# Side-chain recognition between a nanobody and a tail assembly chaperone

The target is a tail assembly chaperone from Enterobacterales.

Target sequence: MATKFTLNPKPTFKLSVSIPRPGEDDGVVTLIVRHKTRKQLKDMEDNLKRAAELVDGSADQVDAPLNYLAEIIESWNIDSEYNRDNLALLLENYPRAFDSIVSAYTKELYAVREKNS

Starting nanobody, numbered sequentially along its chain: QVQLQESGGGLVQPGGSLRLSCAASGFTIIDHAMSWVRQAPGEGREWVSYITPFGLFSYYADSVKGRFTIARDNVKNTLYLLMDSLKSDDTAVYYCARAFFIYRRGRLRLTYDVWGQGTQVTVSS

Predicted structure:
């Protein structure tokens, strides 16, 4: 059932993400993600690139990719609790996951939709 | 197979303009982050520009900021580098590359898995 169109988008929506896995087919996870405006994404991207270009102590650098995804992800369907520690574990165990999540998110928000079968 | 092929290089005078093209085959270019990377004779590779998937944001090296523009044409499946106000320091072989991020130990590393063969740009009087 289509929902009523309103000026303000829903604060969250579902996102399916295909994540590469070593030695296996891609795994599909479902996320509940927060809507971000283009300006909000720009600020997040600038912060991420700034952090990636600066060489701080190793502990400080661990937070930038997690902070980026924590702004976007509200929950997931993985068989483990969604929290910061498990998000970090996902990224450590599946190094392509960060790229996959961000790519799927930006595609859903801003890409010209092509007809899918 | 997945391929990238650059074209549009040439000899140009200082202050001139040039448009480089990078035709992609075997994959849909809009779905991927892409970079331009250049290499001057006897030098290492130098990152020039990067565009996110779906083209939302573009980034430039300080040395080219304000003079170069990265763009793509999704119908032609082609990436471009529009170069204005060219200087002799811009002389190099220019490569396009398909990019993605690898997360490791709290950091992101921009990694390239497909490279073109390069196109020569020479800026000379």
């Amino acid at each position: 059932m289509a929902t009523k169109f309103t000026l303000n988008p829903k604060p969250t929506f579902k996102l399916s993400v295909s994540i590469p896995r070593p030695g296996e087919d891609d795994g599909v996870v479902t996320l509940i993600v927060r809507h971000k405006t283009r300006k909000q994404l720009k600020d997040m991207e600038d912060n991420l690139k700034r952090a990636a270009e600066l060489v701080d102590g190793s502990a400080d650098q661990v937070d930038a990719p997690l902070n980026y995804l924590a702004e976007i992800i509200e929950s997931w369907n993985i068989d483990s609790e969604y929290n910061r520690d498990n998000l970090a574990l996902l990224l450590e165990n599946y190094p392509r996951a960060f790229d996959s999540i961000v790519s799927a998110y930006t595609k859903e928000l801003y890409a010209v939709r092509e007809k899918n079968s | 197979q997945v391929q990238l092929q650059e074209s549009g290089g040439g000899l140009v005078q200082p202050g001139g303009s040039l448009r480089l093209s990078c035709a992609a085959s075997g994959f849909t270019i809009i779905d991927h982050a892409m970079s331009w990377v250049r290499q001057a004779p006897g030098e290492g590779r130098e990152w020039v520009s990067y565009i996110t998937p779906f083209g939302l944001f573009s980034y430039y090296a300080d040395s080219v900021k304000g003079r170069f523009t990265i763009a793509r044409d999704n119908v032609k499946n082609t990436l471009y580098l529009l170069m204005d106000s060219l200087k002799s320091d811009d002389t190099a072989v220019y490569y396009c590359a398909r990019a993605f991020f690898i997360y490791r130990r709290g950091r992101l590393r921009l990694t390239y898995d497909v490279w073109g063969q390069g196109t020569q740009v020479t800026v000379s009087s």

All structures and binding effects described here are computed, not measured.

## 1. Phe54→Tyr

Phe54, in the binder's CDR2 loop, rests against target Thr106, Lys107 and Ala111. The candidate with tyrosine here is predicted to bind more strongly than the starting design, and the mutation is carried forward. Tyr54 meets the same three residues, so the contacts do not explain the gain.

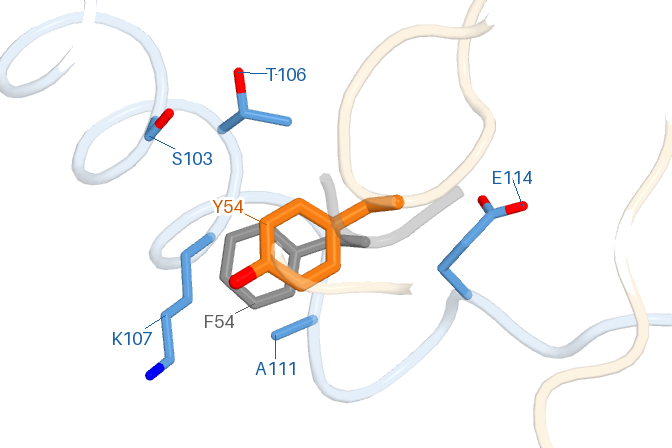
Phe54→Tyr, with the old side chain in gray, the new one in orange and target residues, including Thr106, Lys107 and Ala111, in blue. Only one of the repeated predictions is pictured each time, with dashes for its possible hydrogen bonds; the text counts only contacts that most of the models share.

## 2. Gly55→Gln

The binder's neighboring Gly55 has no lasting contact with the target. Given Gly55→Gln, binding is expected to be essentially unaltered, and glycine stays. The glutamine only grazes target Arg38, probably too lightly to matter.

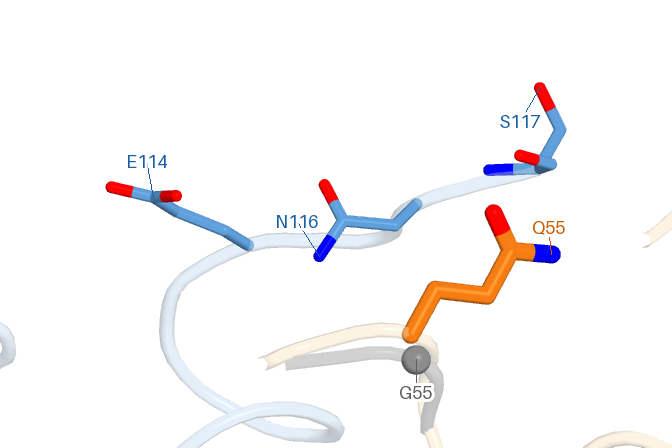
Gly55→Gln, shown with target Glu114, Asn116 and Ser117.

## 3. Tyr103→Gly

In CDR3, Tyr103 lies against target Pro65, Leu91 and Glu92 and shares a backbone-to-backbone hydrogen bond with Pro95. The change to glycine hurts predicted binding. Gly103 only brushes target Leu91 and Pro95, and binder Ile102 loses target Arg96. Binder Phe101 gains contact with target Leu48 and Phe98, which apparently cannot make up for the missing ring and hydrogen bond.

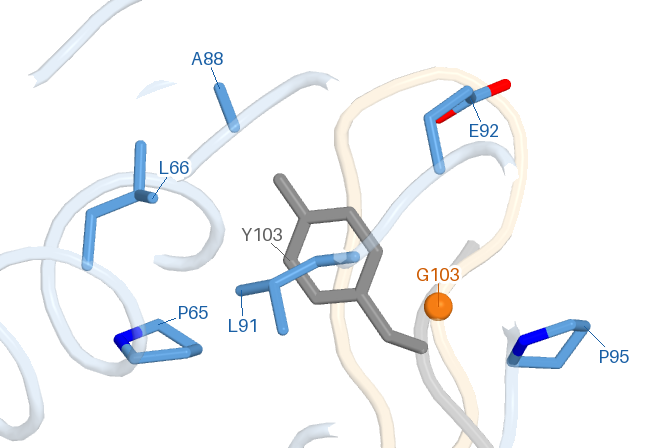
Tyr103→Gly amid target Pro65, Leu91, Glu92 and Pro95.

## 4. Phe100→Glu

Phe100 of CDR3 sits against target Arg96. Compared with the best design so far, the glutamate candidate is predicted to be far weaker. Glu100 forms a salt bridge with Arg96, and the backbone of binder Gly106 gains a hydrogen bond to target Glu92. However, the new carboxylate also lies near target Asp99. That repulsion and the loss of the ring likely outweigh the gains.

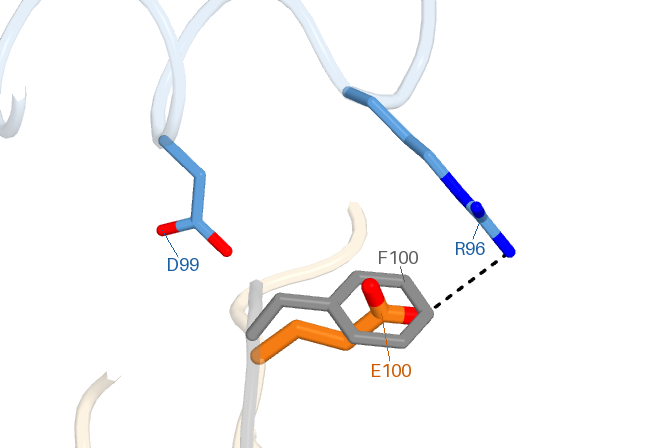
Phe100→Glu beside target Arg96 and Asp99.

## 5. Phe100→Ile

Here uncharged isoleucine replaces the ring that covers target Arg96. In the model, this candidate binds more weakly than the best design so far. Ile100 touches target Arg96 and Asp99, and the binder shifts, bringing its Phe101 to target Phe98 and its Gly106 into a hydrogen bond with target Glu92. Hydrophobicity alone seems insufficient: a flat aromatic face may suit arginine better than a branched chain does.

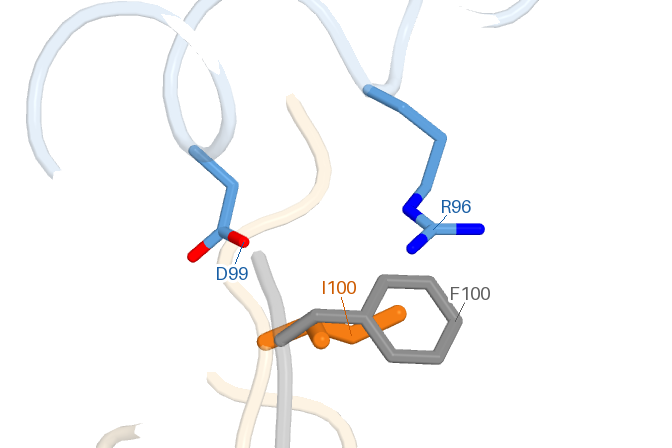
Phe100→Ile beside target Arg96 and Asp99.

## 6. Tyr54→Phe and Phe100→Glu

Binder Tyr54 contacts target Thr106, Lys107 and Ala111, while binder Phe100 contacts target Arg96. Given both mutations, the model expects greatly diminished binding. Phe54 trades target Ala111 for Ser103, and Glu100 again faces attraction to Arg96 and repulsion from Asp99. Because Phe100→Glu is very costly alone, it could account for the loss, but the share of Tyr54→Phe cannot be read from this pair.

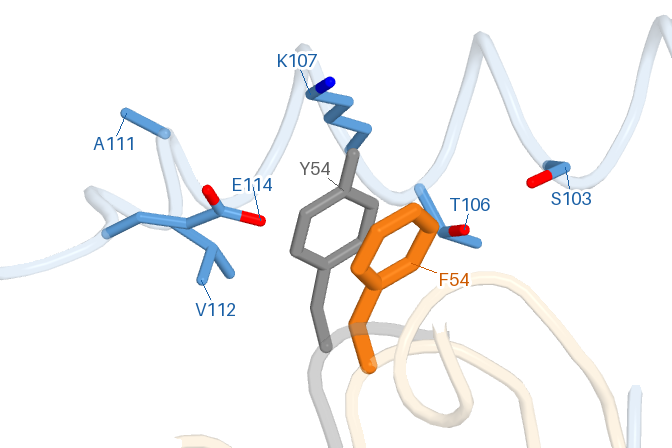
Tyr54→Phe, shown with target Ser103, Thr106, Lys107 and Ala111.

## 7. Arg107→Val

The binder's Arg107, in CDR3, makes only glancing contact with target Pro65. The change to valine lowers predicted binding. Val107 skims target Ser58, Ala59 and Asp60, and such faint contacts leave the loss unexplained. One possibility is that a positive charge is useful near the acidic Asp60.

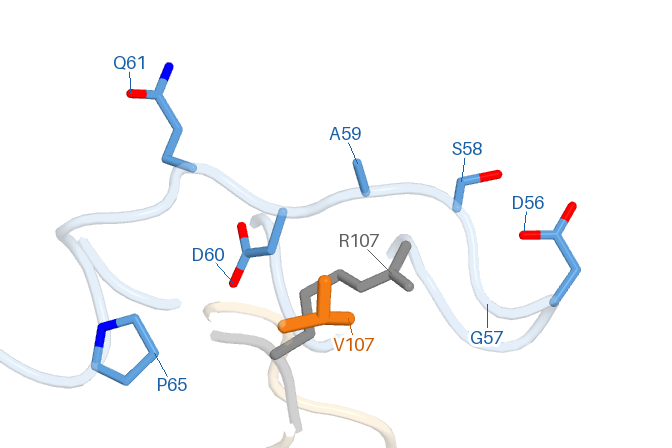
Arg107→Val near target Ser58, Ala59, Asp60 and Pro65.

## 8. Phe57→Asp

Phe57 of CDR2 lies along a target helix, touching Leu41, Lys42 and Glu45. Against the best design so far, the aspartate candidate is computed to be weaker. Asp57 makes a salt bridge with target Arg38 but sits close to the like-charged Glu45. Nearby, binder Tyr54 and Leu56 lose target Ala111 and Thr106, respectively. As at position 100, an ion pair amid mixed charges seems a poor exchange for a ring.

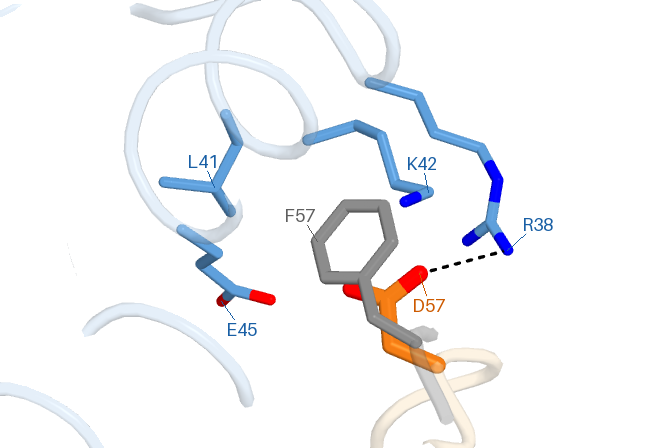
Phe57→Asp beside target Arg38, Leu41, Lys42 and Glu45.

## 9. Tyr103→Leu

Leucine replaces the tyrosine that contacts target Pro65, Leu91, Glu92 and Pro95. This candidate is predicted to bind less strongly than the best design so far. Leu103 keeps only Leu91, the binder moves, and its Phe101 loses a backbone hydrogen bond to target Asp99. Together with the glycine result, this suggests that the site needs the reach and breadth of the tyrosine ring.

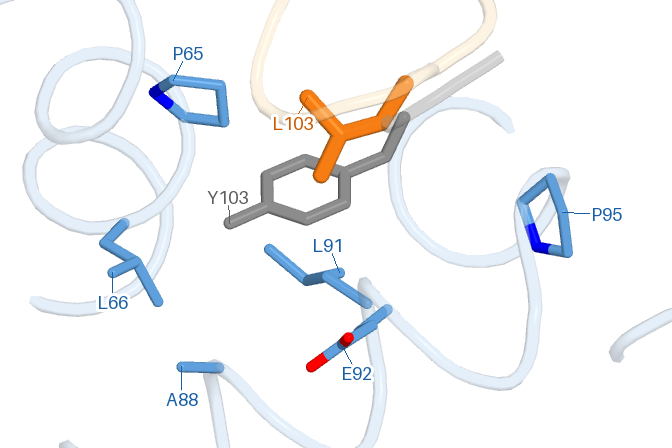
Tyr103→Leu amid target Pro65, Leu91, Glu92 and Pro95.

## 10. Leu56→Val and Phe101→Trp

Binder Leu56 touches target Thr106 and Tyr110, and its backbone hydrogen-bonds to Arg38. The backbone of binder Phe101 bonds to target Asp99. Given the two mutations, binding is expected to improve, and both are carried forward alongside Tyr54.

Both hydrogen bonds persist, and Val56 keeps target Tyr110 while giving up Thr106. These contacts offer no clear reason for the gain. The larger surface of tryptophan may help, but neither mutation is tested alone, so neither can take the credit.

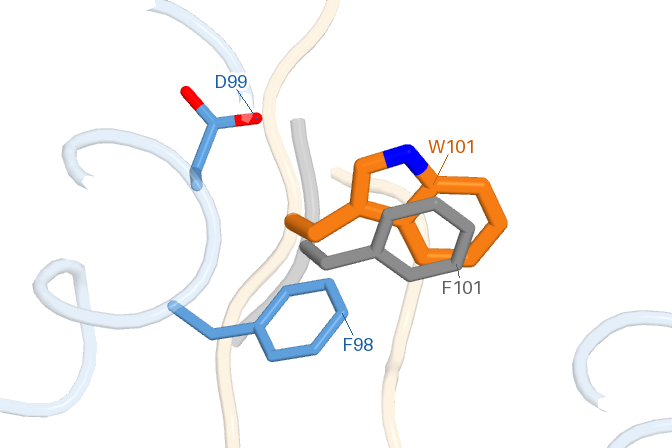
Phe101→Trp beside target Phe98 and Asp99.

## 11. Phe100→Glu with Val56 and Trp101 in place

In the updated binder, Phe100 still rests on target Arg96. The change to glutamate hurts predicted binding here too. Glu100 again pairs with Arg96 close to Asp99, and the binder settles differently. It gains contacts with target Val55 and Ser103, but CDR3 loses others, including the backbone hydrogen bond from Arg105 to target Glu92. The recurring penalty points to a local mismatch.

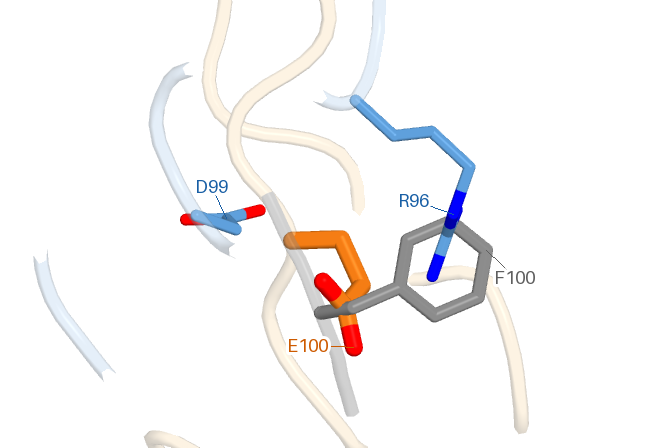
Phe100→Glu, shown with target Arg96 and Asp99.

## 12. Phe100→Arg

A positive side chain now replaces the ring on target Arg96. Relative to the best design so far, predicted binding is far weaker. Arg100 mirrors glutamate, forming a salt bridge with target Asp99 while approaching the like charge of Arg96. The binder shifts, and its Ile102 loses Arg96. With opposite charges adjacent on the target, either sign on the binder probably meets repulsion.

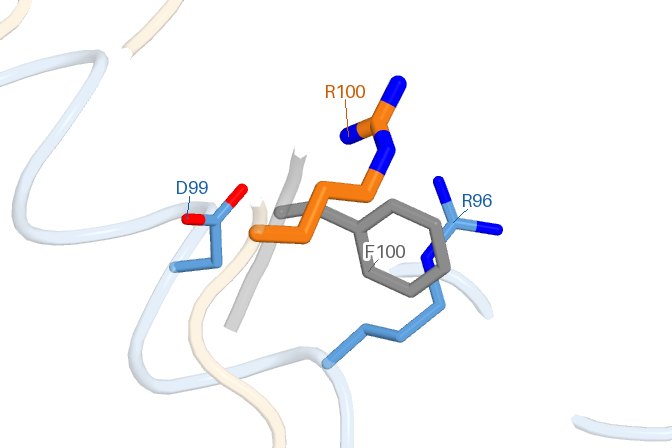
Phe100→Arg beside target Arg96 and Asp99.

## 13. Tyr54→Phe

Binder Tyr54, still against target Thr106, Lys107 and Ala111, returns to phenylalanine. This candidate is modelled as binding more strongly than the best design so far, and Phe54 is carried forward.

The ring keeps the same partners, but binder Phe57 now reaches target Arg38, and binder Tyr59 contacts target Asp46 and hydrogen-bonds to its backbone. These additions may underlie the gain. Candidate 1 shows the opposite preference, so the value of the hydroxyl appears to depend on the residues at binder positions 56 and 101.

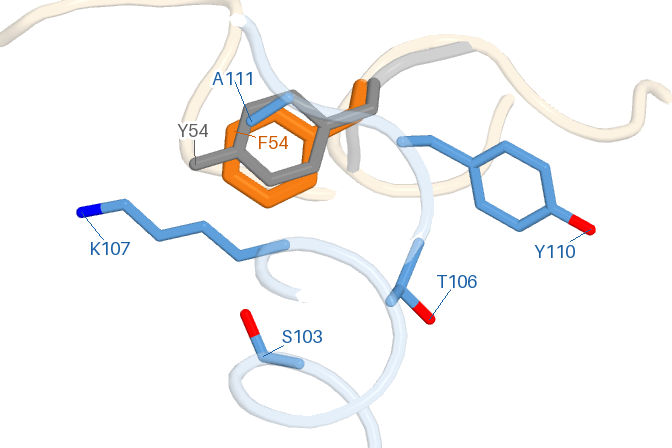
Tyr54→Phe near target Thr106, Lys107, Tyr110 and Ala111.

## 14. Phe57→Met and Tyr59→Trp

Binder Phe57 spans target Arg38, Leu41, Lys42 and Glu45. Binder Tyr59 continues along that helix over Glu45, Asp46 and Lys49, hydrogen-bonding to Asp46. With both mutations, the model expects sharply reduced binding.

Met57 retains only Glu45, while Trp59 touches target Lys49 and Leu54 and makes no bonds to Asp46. Binder Val56 also loses its hydrogen bond to target Arg38. A looser hold on the helix is the likely cause, though the two mutations' effects cannot be separated.

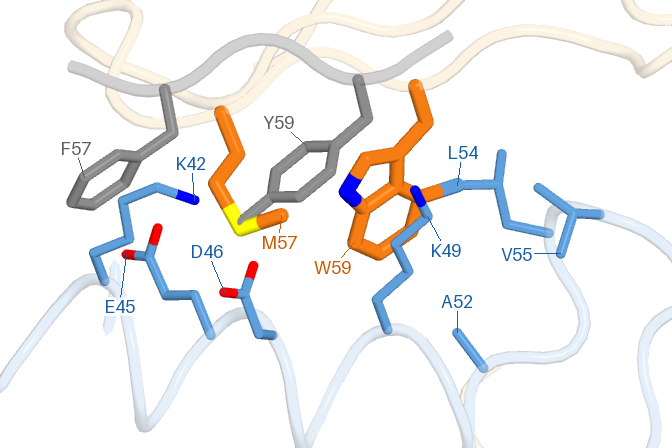
Phe57→Met and Tyr59→Trp, with target Lys42, Glu45, Asp46, Lys49 and Leu54.

## 15. Tyr59→His

Only binder Tyr59 changes here, the residue that covers target Glu45, Asp46 and Lys49. The mutation to histidine is predicted to hurt binding. His59 hydrogen-bonds to Glu45 and still touches Lys49, but loses Asp46. The binder repositions, and its Tyr50 and Trp101 part from Lys49. The shorter side chain probably cannot reproduce the bonds that tyrosine makes to Asp46.

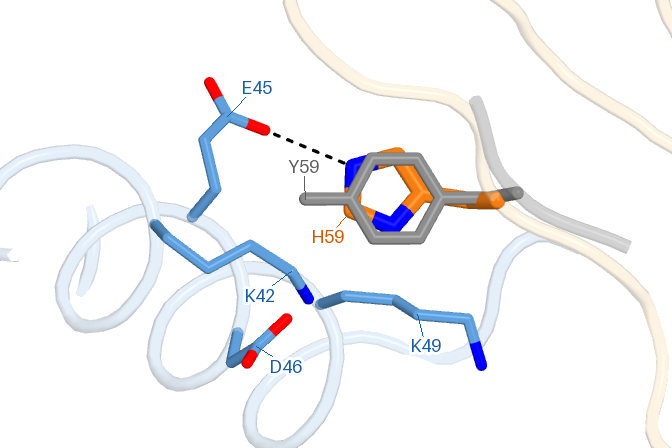
Tyr59→His beside target Lys42, Glu45, Asp46 and Lys49.

## The best design and what the target favors

Candidate 13 is the best overall. It differs from the start by Leu56→Val and Phe101→Trp and is predicted to bind far better, with a confidently modelled interface.

Final sequence: QVQLQESGGGLVQPGGSLRLSCAASGFTIIDHAMSWVRQAPGEGREWVSYITPFGVFSYYADSVKGRFTIARDNVKNTLYLLMDSLKSDDTAVYYCARAFWIYRRGRLRLTYDVWGQGTQVTVSS

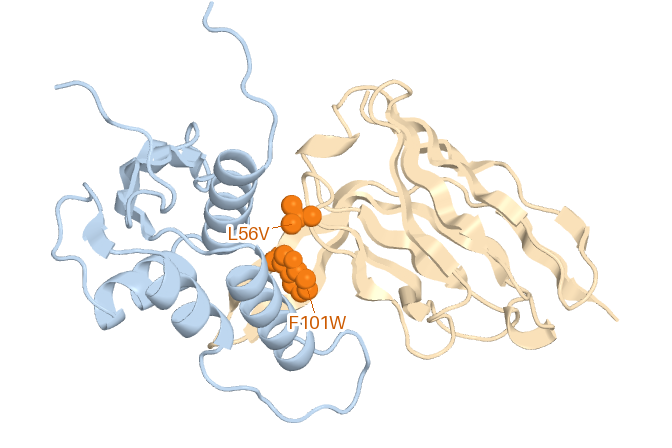
The final complex, with the target in pale blue, the binder in pale orange and the side chains that differ from the start as orange spheres.

In CDR2, the predictions favor aromatic rings laid along the target's helices: Phe57 across target Arg38, Leu41, Lys42 and Glu45, and Tyr59 bonded to target Asp46. Binder position 54 takes phenylalanine or tyrosine according to context, with phenylalanine preferred alongside the favored pair of Val56 and Trp101.

In CDR3, they favor Phe100 on target Arg96, Tyr103 across target Pro65, Leu91 and Glu92, and arginine over valine at position 107, near target Asp60. In the final model, binder Trp101 also meets target Lys49, Ala52 and Leu54. Binder Ile102 and Leu108 add nonpolar contacts, although neither is varied.

The predictions disfavor smaller side chains at binder positions 59, 100 and 103, an acid at 57, and either charge at 100. Where this target places opposite charges side by side, a neutral aromatic ring fares better in the models than a side chain that pairs with one charge and crowds the other.